A helical minibinder for dUTP diphosphatase from Mycoplasmatota

The site on this enzyme posed a problem of mixed chemistry. Aromatic rings and a methionine offered greasy surface to bury, but they lay among a glutamate, a serine and several amides, whose hydrogen bonds to water would need replacing if a binder covered them. None of the binders here was made or assayed, and all structures and binding effects are predictions.

Target sequence: MNLTELFDMQKKLDKEIEKKCNTLNPKFTKKEMTLNRTIALMVEAGEFINEVQTFKYWKHNKLINKSNILEEFADLLHFYLTLAYENNVYPEFKPFINEYNDINVQFKELFISISNLMNNTTADNIRKSIEIALGSFVMLGYNYSELYQAYFFKNQKNYKRLYSDY

Starting binder, 76 residues: MEELMERAERRIEREFAEDLPDDLEEFKRRYLELIEEEVRGEFESEEELRRFLRNLSLIMTALYQQEEEERERRRQ

Structure prediction before any mutation:
């Protein structure tokens, strides 16, 4: 899966966000921003997994909302794309699925991978975590068109929020 | 709007299944021009039309990559 077009879309959005932040109140160093983005990754991974609901052994009637799952994954992908292009990650990815083909094992590996890249933010750790996240998306039976469309809608929503405070 | 995107997506899927283009960017440019002519009357503003075509362009990339990977898998 080649994410070059999504890298480019994210770069453009991040430039507009930076302009607004620099005008208002720039507060964070590059290292502090990297930490903030990795914390955001962990939070968004939790929100994504919470919408999938496969770990909720106490629930009998799980109301699955595909639009919410796709939106939460796009939120997660937003932070991954920024970390990836800033750390020169090559934009070609192979979705990774755990050897047990078990979605809850996959979500465990996702959390571990985000913890690892939070502790050591390298291109390799970012790549591994993205490939596990993409593996989760594929395991849910979603296709590349659904991924790219979910990102597009989130990107447009972020532009609207950015410009609403003129 | 969802109906227009679904129709366009199915049409593109048929095109790629019959003959996967060698130059996706050239194919996108020509195909997006054709679709623009067909759907222009469905949009109230130029900005809505451009947004639809940008989204369609991304969907074309996604469909191309998925078909390319399926063809590679079939060769193995």
């Amino acid at each position: 899966m080649n994410l070059t077009e999504l890298f480019d879309m994210q770069k453009k959005l991040d430039k507009e966000i930076e302009k607004k932040c620099n005008t208002l109140n720039p507060k964070f160093t590059k290292k502090e921003m990297t930490l903030n983005r990795t914390i955001a990754l962990m939070v968004e991974a939790g929100e994504f997994i919470n919408e999938v609901q496969t770990f909720k052994y106490w629930k009998h009637n799980k109301l699955i909302n595909k639009s919410n799952i796709l939106e939460e994954f796009a939120d997660l992908l937003h932070f991954y794309l920024t970390l990836a292009y800033e750390n020169n990650v090559y934009p070609e990815f192979k979705p990774f699925i755990n050897e047990y083909n078990d979605i809850n094992v996959q979500f465990k590996e996702l959390f571990i991978s985000i913890s690892n890249l939070m502790n050591n933010t390298t291109a390799d750790n970012i790549r591994k975590s993205i490939e596990i996240a993409l593996g989760s998306f594929v395991m849910l039976g979603y296709n590349y068109s659904e991924l790219y469309q979910a990102y597009f809608f989130k990107n447009q929503k972020n532009y609207k929020r950015l410009y609403s405070d003129y | 709007m969802e109906e227009l995107m679904e129709r366009a997506e199915r049409r593109i899927e048929r095109e790629f299944a019959e003959d996967l283009p060698d130059d996706l960017e050239e194919f996108k440019r020509r195909y997006l021009e054709l679709i623009e002519e067909e759907v222009r009357g469905e949009f109230e503003s130029e900005e809505e039309l451009r947004r639809f075509l940008r989204n369609l362009s991304l969907i074309m990339t996604a469909l191309y990559q998925q078909e390319e990977e399926e063809r590679e898998r079939r060769r193995q």

The starting binder laid its third helix across the target's Met9, Tyr144, Tyr148 and Phe152. Its first helix reached the target's Ser145, and its second approached the target's Glu5. Each variant was compared with the parent sequence, meaning the best design up to that point.

1. Methionine in place of binder Ala62 greatly reduced predicted binding. The alanine, on the third helix, had nestled against the target's Tyr144, Ser145 and Tyr148, whereas the variant could not be placed reliably on the target. Probably a space suited to a methyl group could not take a long side chain.

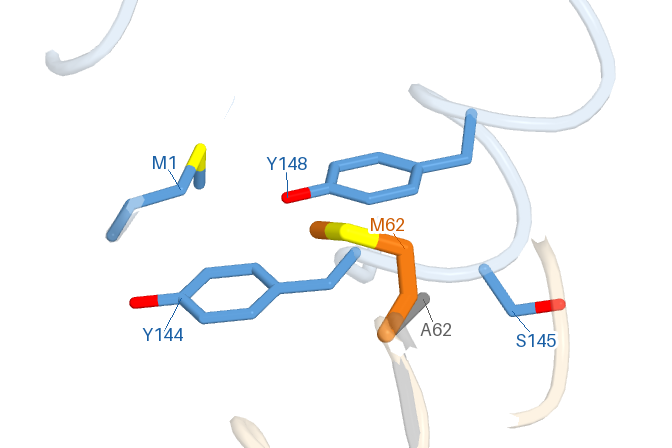
Methionine in place of Ala62, overlaid on the parent's pose near target Met1, Tyr144, Ser145 and Tyr148, with the old side chain gray, the new one orange and target residues blue, as in all close-ups. Each close-up shows one of several predicted models, with close polar atoms joined by dashes; the text follows the consensus of the predictions, so the two can differ.

2. With isoleucine in place of Met5, on the binder's first helix, predicted affinity was higher. Both side chains only grazed the target's Gln149, but binder Glu9 gained a hydrogen bond to that residue. The stiffer, branched isoleucine may have helped indirectly, by settling the helix against the target. This variant became the parent sequence.

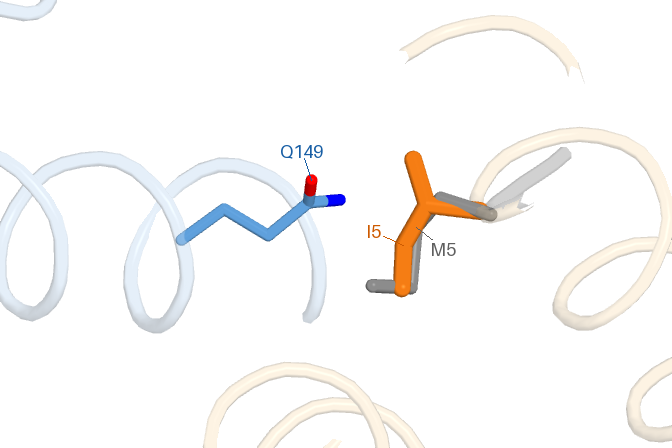
Isoleucine in place of Met5, beside target Gln149.

3. Aspartate in place of Asn55, on the binder's third helix, was expected to hurt badly. Asparagine had rested against the target's Phe152, and with aspartate no dependable binding arrangement emerged. The two are nearly the same shape, so the likely cost was stripping water from a negative charge beside an aromatic ring.

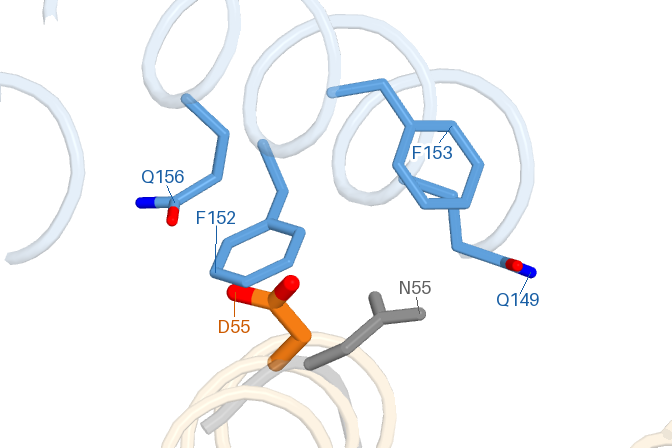
Aspartate in place of Asn55, overlaid on the parent's pose with target Gln149, Phe152, Phe153 and Gln156.

4. The variant with arginine in place of binder Lys28 was predicted to bind far more weakly. From the second helix, lysine had formed a salt bridge with the target's Glu5. Arginine kept the positive charge, yet the complex became uncertain. Its broad guanidinium group may have fitted poorly, though the contacts did not establish why.

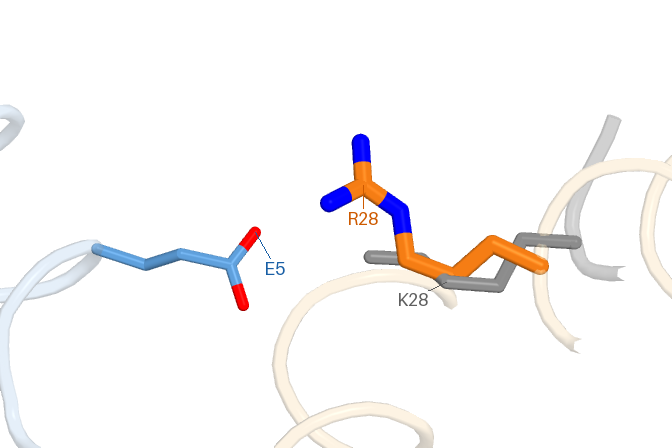
Arginine in place of Lys28, overlaid on the parent's pose next to target Glu5.

5. Predicted binding fell sharply with aspartate in place of binder Glu9. The glutamate had hydrogen-bonded from the first helix to the target's Ser145 and Gln149. Aspartate held no lasting contact, and the binder docked differently. One methylene shorter, it presumably could not bring its carboxylate to those partners.

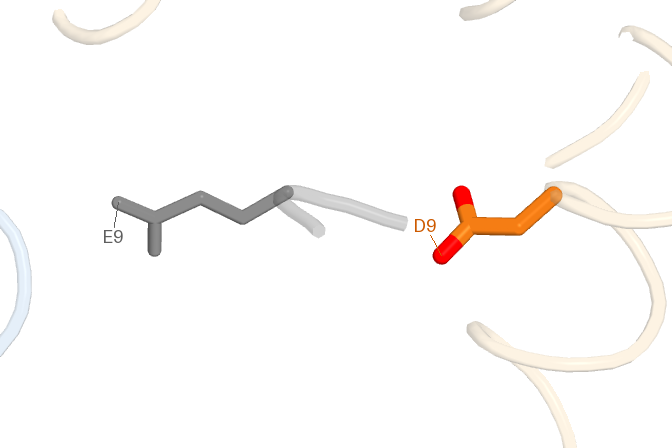
Aspartate in place of Glu9, with the parent overlaid on the variant's pose and no target residue near enough to draw.

6. Valine in place of Ile59, on the binder's third helix, gave much lower predicted affinity. Isoleucine had leaned on the target's Gln149, while valine met Tyr148 and Phe152 in a different binding arrangement. The extra carbon of isoleucine may have filled space needed to seat the helix.

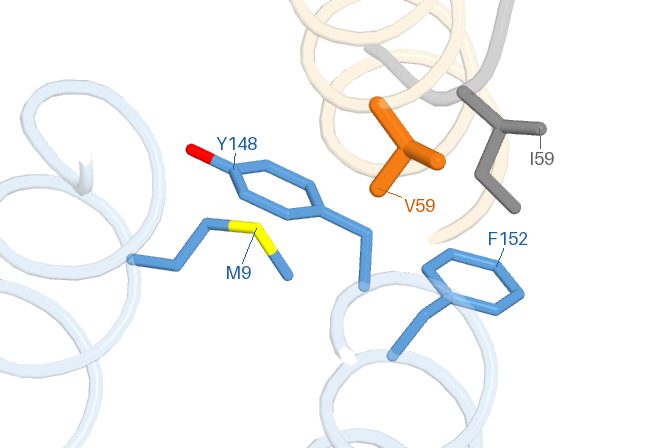
Valine in place of Ile59, with the parent overlaid on the variant's pose near target Met9, Tyr148 and Phe152.

7. Valine in place of binder Leu58 also cut predicted binding heavily. From the third helix, leucine had touched the target's Glu5, Met9, Tyr148 and Phe152, and valine kept all but Glu5. Binder Glu9 lost its hydrogen bond to target Gln149, binder Arg51 left target Gln156, and binder Gln66 lost its bond to the backbone of target Tyr144. A shorter side chain at the centre apparently loosened both ends of the interface.

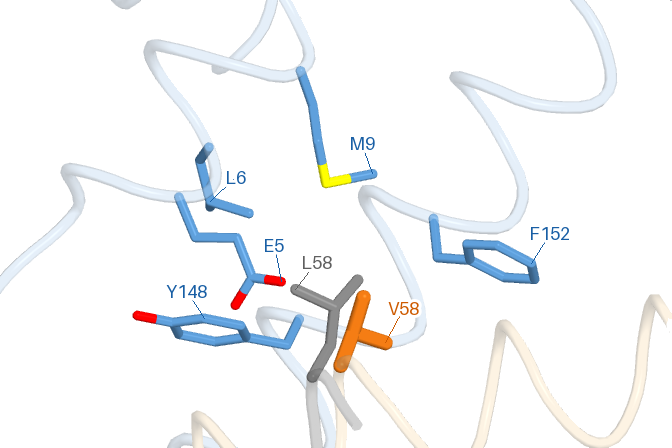
Valine in place of Leu58, among target Glu5, Leu6, Met9, Tyr148 and Phe152.

8. Serine in place of binder Glu9 was expected to hurt severely. Its short hydroxyl side chain only brushed the target's Ser145 and Gln149, where glutamate had made hydrogen bonds. The binder's Glu2, Ile5 and Glu13 gained contacts with the target's Phe153, Gln149 and Asn143, respectively. These evidently did not compensate, as binder Lys28 also lost its salt bridge, binder Arg54 left target Phe152 and binder Leu58 left target Met9.

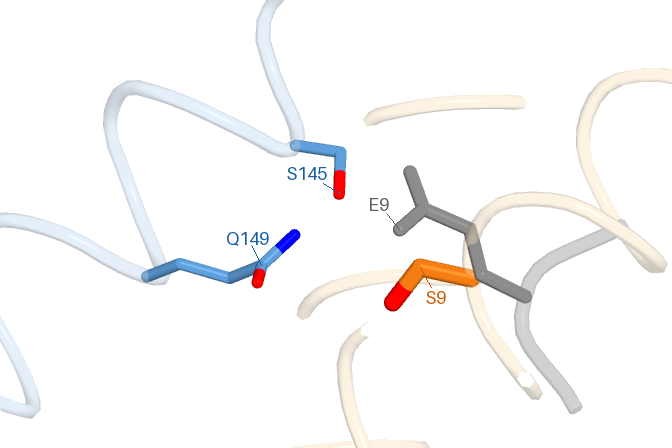
Serine in place of Glu9, facing target Ser145 and Gln149.

9. With proline in place of binder Ala62, predicted affinity was far lower. The binder took up another orientation, in which proline touched the target's Tyr144 and Tyr148 but exchanged Ser145 for Glu5. Proline is bulkier than alanine and lacks the backbone NH that a helix uses, so both crowding and distortion were plausible.

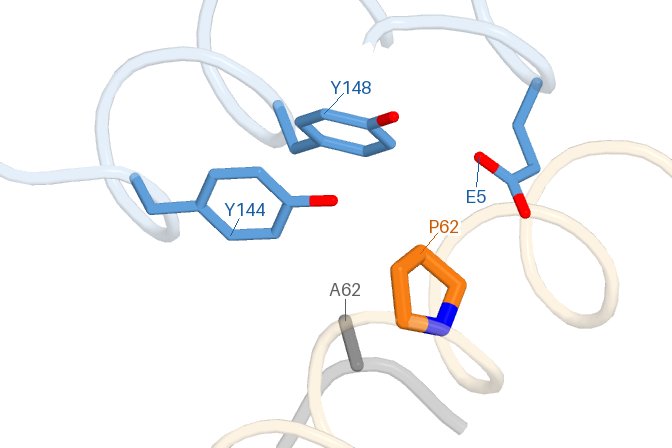
Proline in place of Ala62, with the parent overlaid on the variant's pose near target Glu5, Tyr144 and Tyr148.

10. Tyrosine in place of binder Glu9 reduced predicted binding, though less than aspartate or serine had. It hydrogen-bonded to the target's Ser145 and to the backbone of Ser145 and Gln149, and lay against both residues and Tyr148. However, the binder sat differently. Long reach and a polar tip may have partly replaced glutamate, at the cost of the parent's fit.

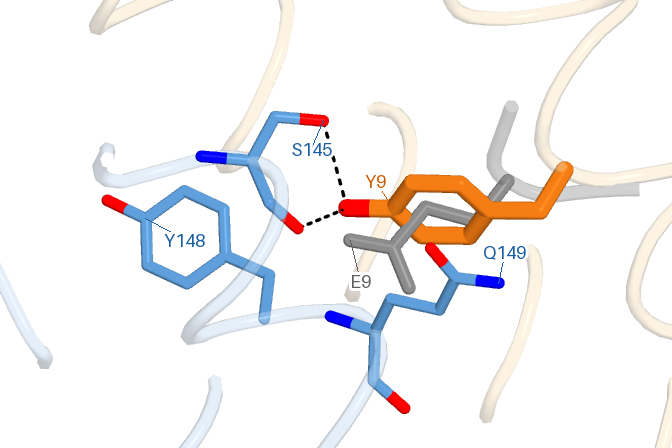
Tyrosine in place of Glu9, with the parent overlaid on the variant's pose near target Ser145, Tyr148 and Gln149.

11. A large drop in predicted affinity followed from threonine in place of binder Glu9. Like serine, it seemed too short to hydrogen-bond to the target's Ser145 and Gln149, and merely skimmed them. Binder Leu63 gained contact with target Ser145, but hydrogen bonds disappeared between binder Gln65 and target Tyr148, and between binder Glu69 and the backbone of target Met1.

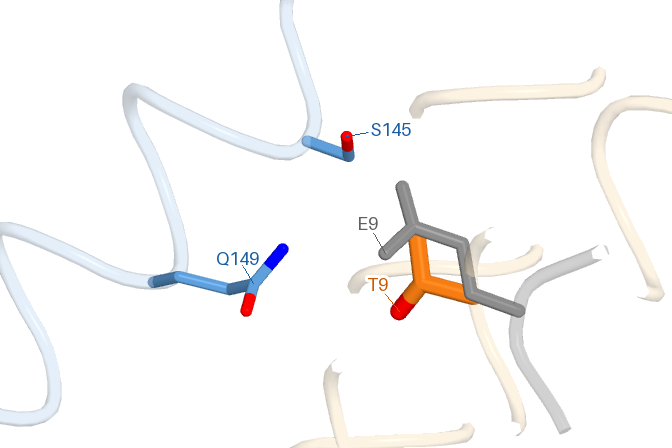
Threonine in place of Glu9, facing target Ser145 and Gln149.

12. Glutamine in place of binder Glu9 left predicted binding greatly reduced. Glutamate's hydrogen bonds gave way to a faint contact with the target's Gln149, and the binder lay in another orientation. Since glutamine matches glutamate in length, reach alone was not enough. The charged carboxylate, a stronger hydrogen-bond acceptor than an amide, probably mattered too.

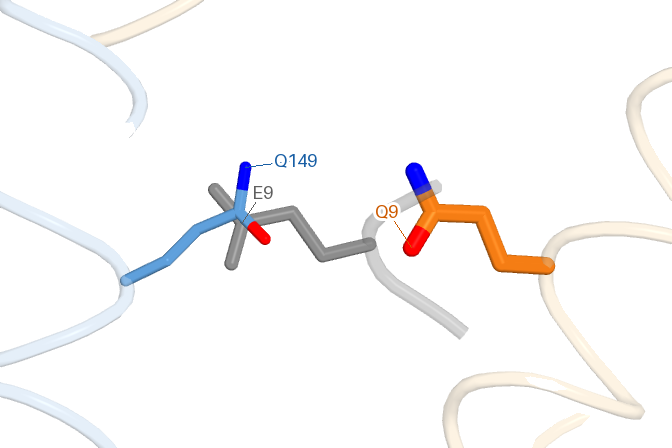
Glutamine in place of Glu9, with the parent overlaid on the variant's pose near target Gln149.

13. With alanine in place of Leu58, the binder was predicted to bind much more weakly. Leucine's contacts with the target's Met9, Tyr148 and Phe152 vanished, leaving a marginal touch on Glu5 in a changed docking arrangement. Together with the valine result, this suggested that the hydrophobic patch needed a full-length side chain.

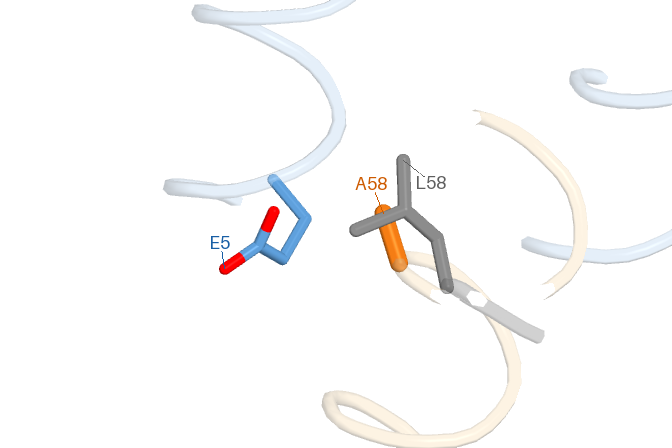
Alanine in place of Leu58, with the parent overlaid on the variant's pose near target Glu5.

14. Leucine in place of binder Asn55 improved predicted binding. Asparagine had met only the target's Phe152, whereas leucine also reached Gln149 and Phe153. A nonpolar side chain likely covered the two rings without the cost of burying a polar group, consistent with the loss seen for aspartate. This variant, which retained Ile5, became the parent sequence.

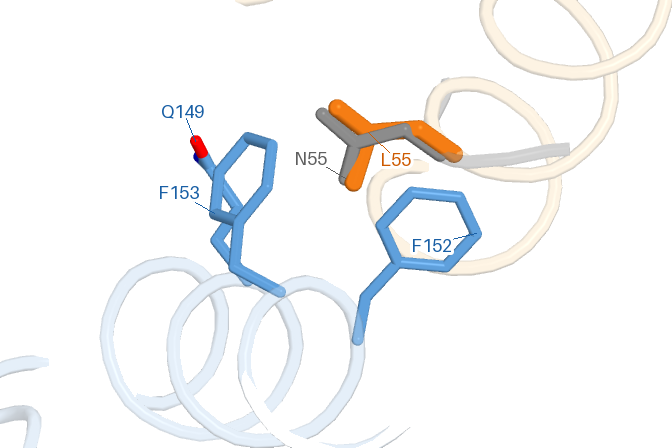
Leucine in place of Asn55, against target Gln149, Phe152 and Phe153.

15. Predicted affinity was much lower with leucine in place of binder Ala62. Leucine kept alanine's neighbours on the target, Tyr144, Ser145 and Tyr148, but the binder shifted. Binder Thr61 left target Tyr148, and binder Gln65 lost both its contact with target Asn2 and its hydrogen bond to that residue's backbone. The extra bulk seemed to wedge the helix away.

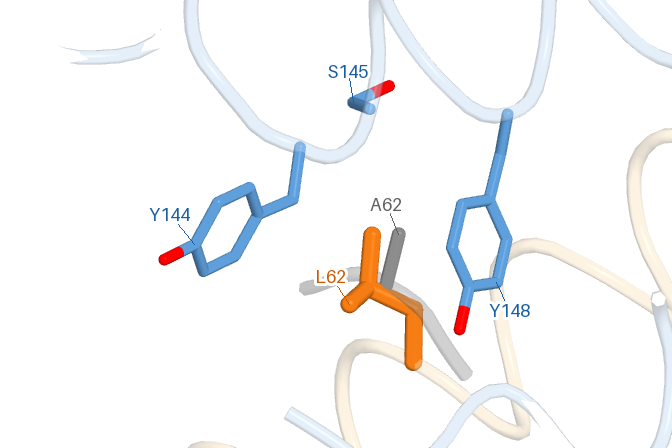
Leucine in place of Ala62, against target Tyr144, Ser145 and Tyr148.

16. Arginine in place of Glu42, on the binder's second helix, left predicted binding essentially unchanged. Neither residue made persistent contact with the target, which probably explained why reversing the charge mattered so little. The parent sequence was kept.

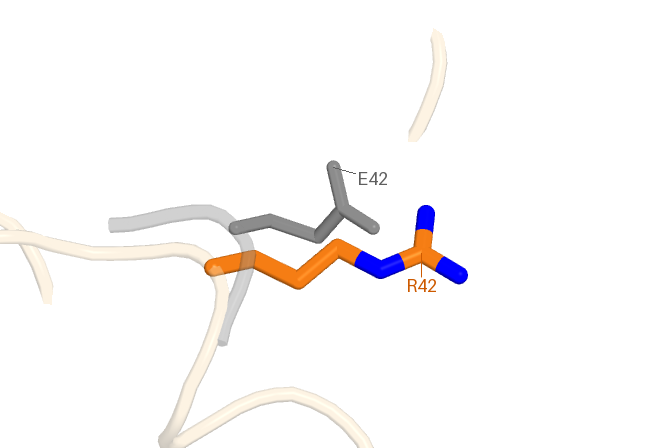
Arginine in place of Glu42, with no target residue near enough to draw.

The best design was variant 14, carrying isoleucine in place of Met5 and leucine in place of Asn55. Its interface was modelled with confidence, and its predicted binding was greatly improved over the start.

Final sequence: MEELIERAERRIEREFAEDLPDDLEEFKRRYLELIEEEVRGEFESEEELRRFLRLLSLIMTALYQQEEEERERRRQ

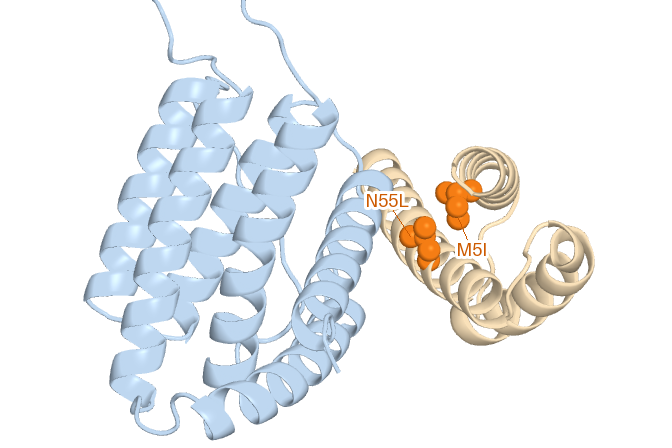
The final complex, with the target pale blue, the binder pale orange and the side chains that differ from the start as orange spheres.

For this target, the predictions favor a helix with closely fitted nonpolar side chains. Binder Leu58 covered the target's Met9, Tyr148 and Phe152, binder Leu55 covered Phe152 and Phe153, and binder Ile59 rested on Gln149. Binder position 62 suited the small alanine, close against the target's Tyr144 and Tyr148. At the edge, isoleucine was preferred to methionine at binder position 5.

Around this core, the predictions favor glutamate at binder position 9, for the target's Ser145 and Gln149, and lysine at position 28, for the target's Glu5. The binder's Thr61, Gln65, Gln66 and Glu69 added hydrogen bonds to the target's N-terminal residues and tyrosines, but were never varied. The changes to avoid were shorter side chains at binder positions 58 and 59, bulk or proline at 62, and negative charge at 55. Even close substitutes for binder Glu9 and Lys28 were predicted to bind much more weakly.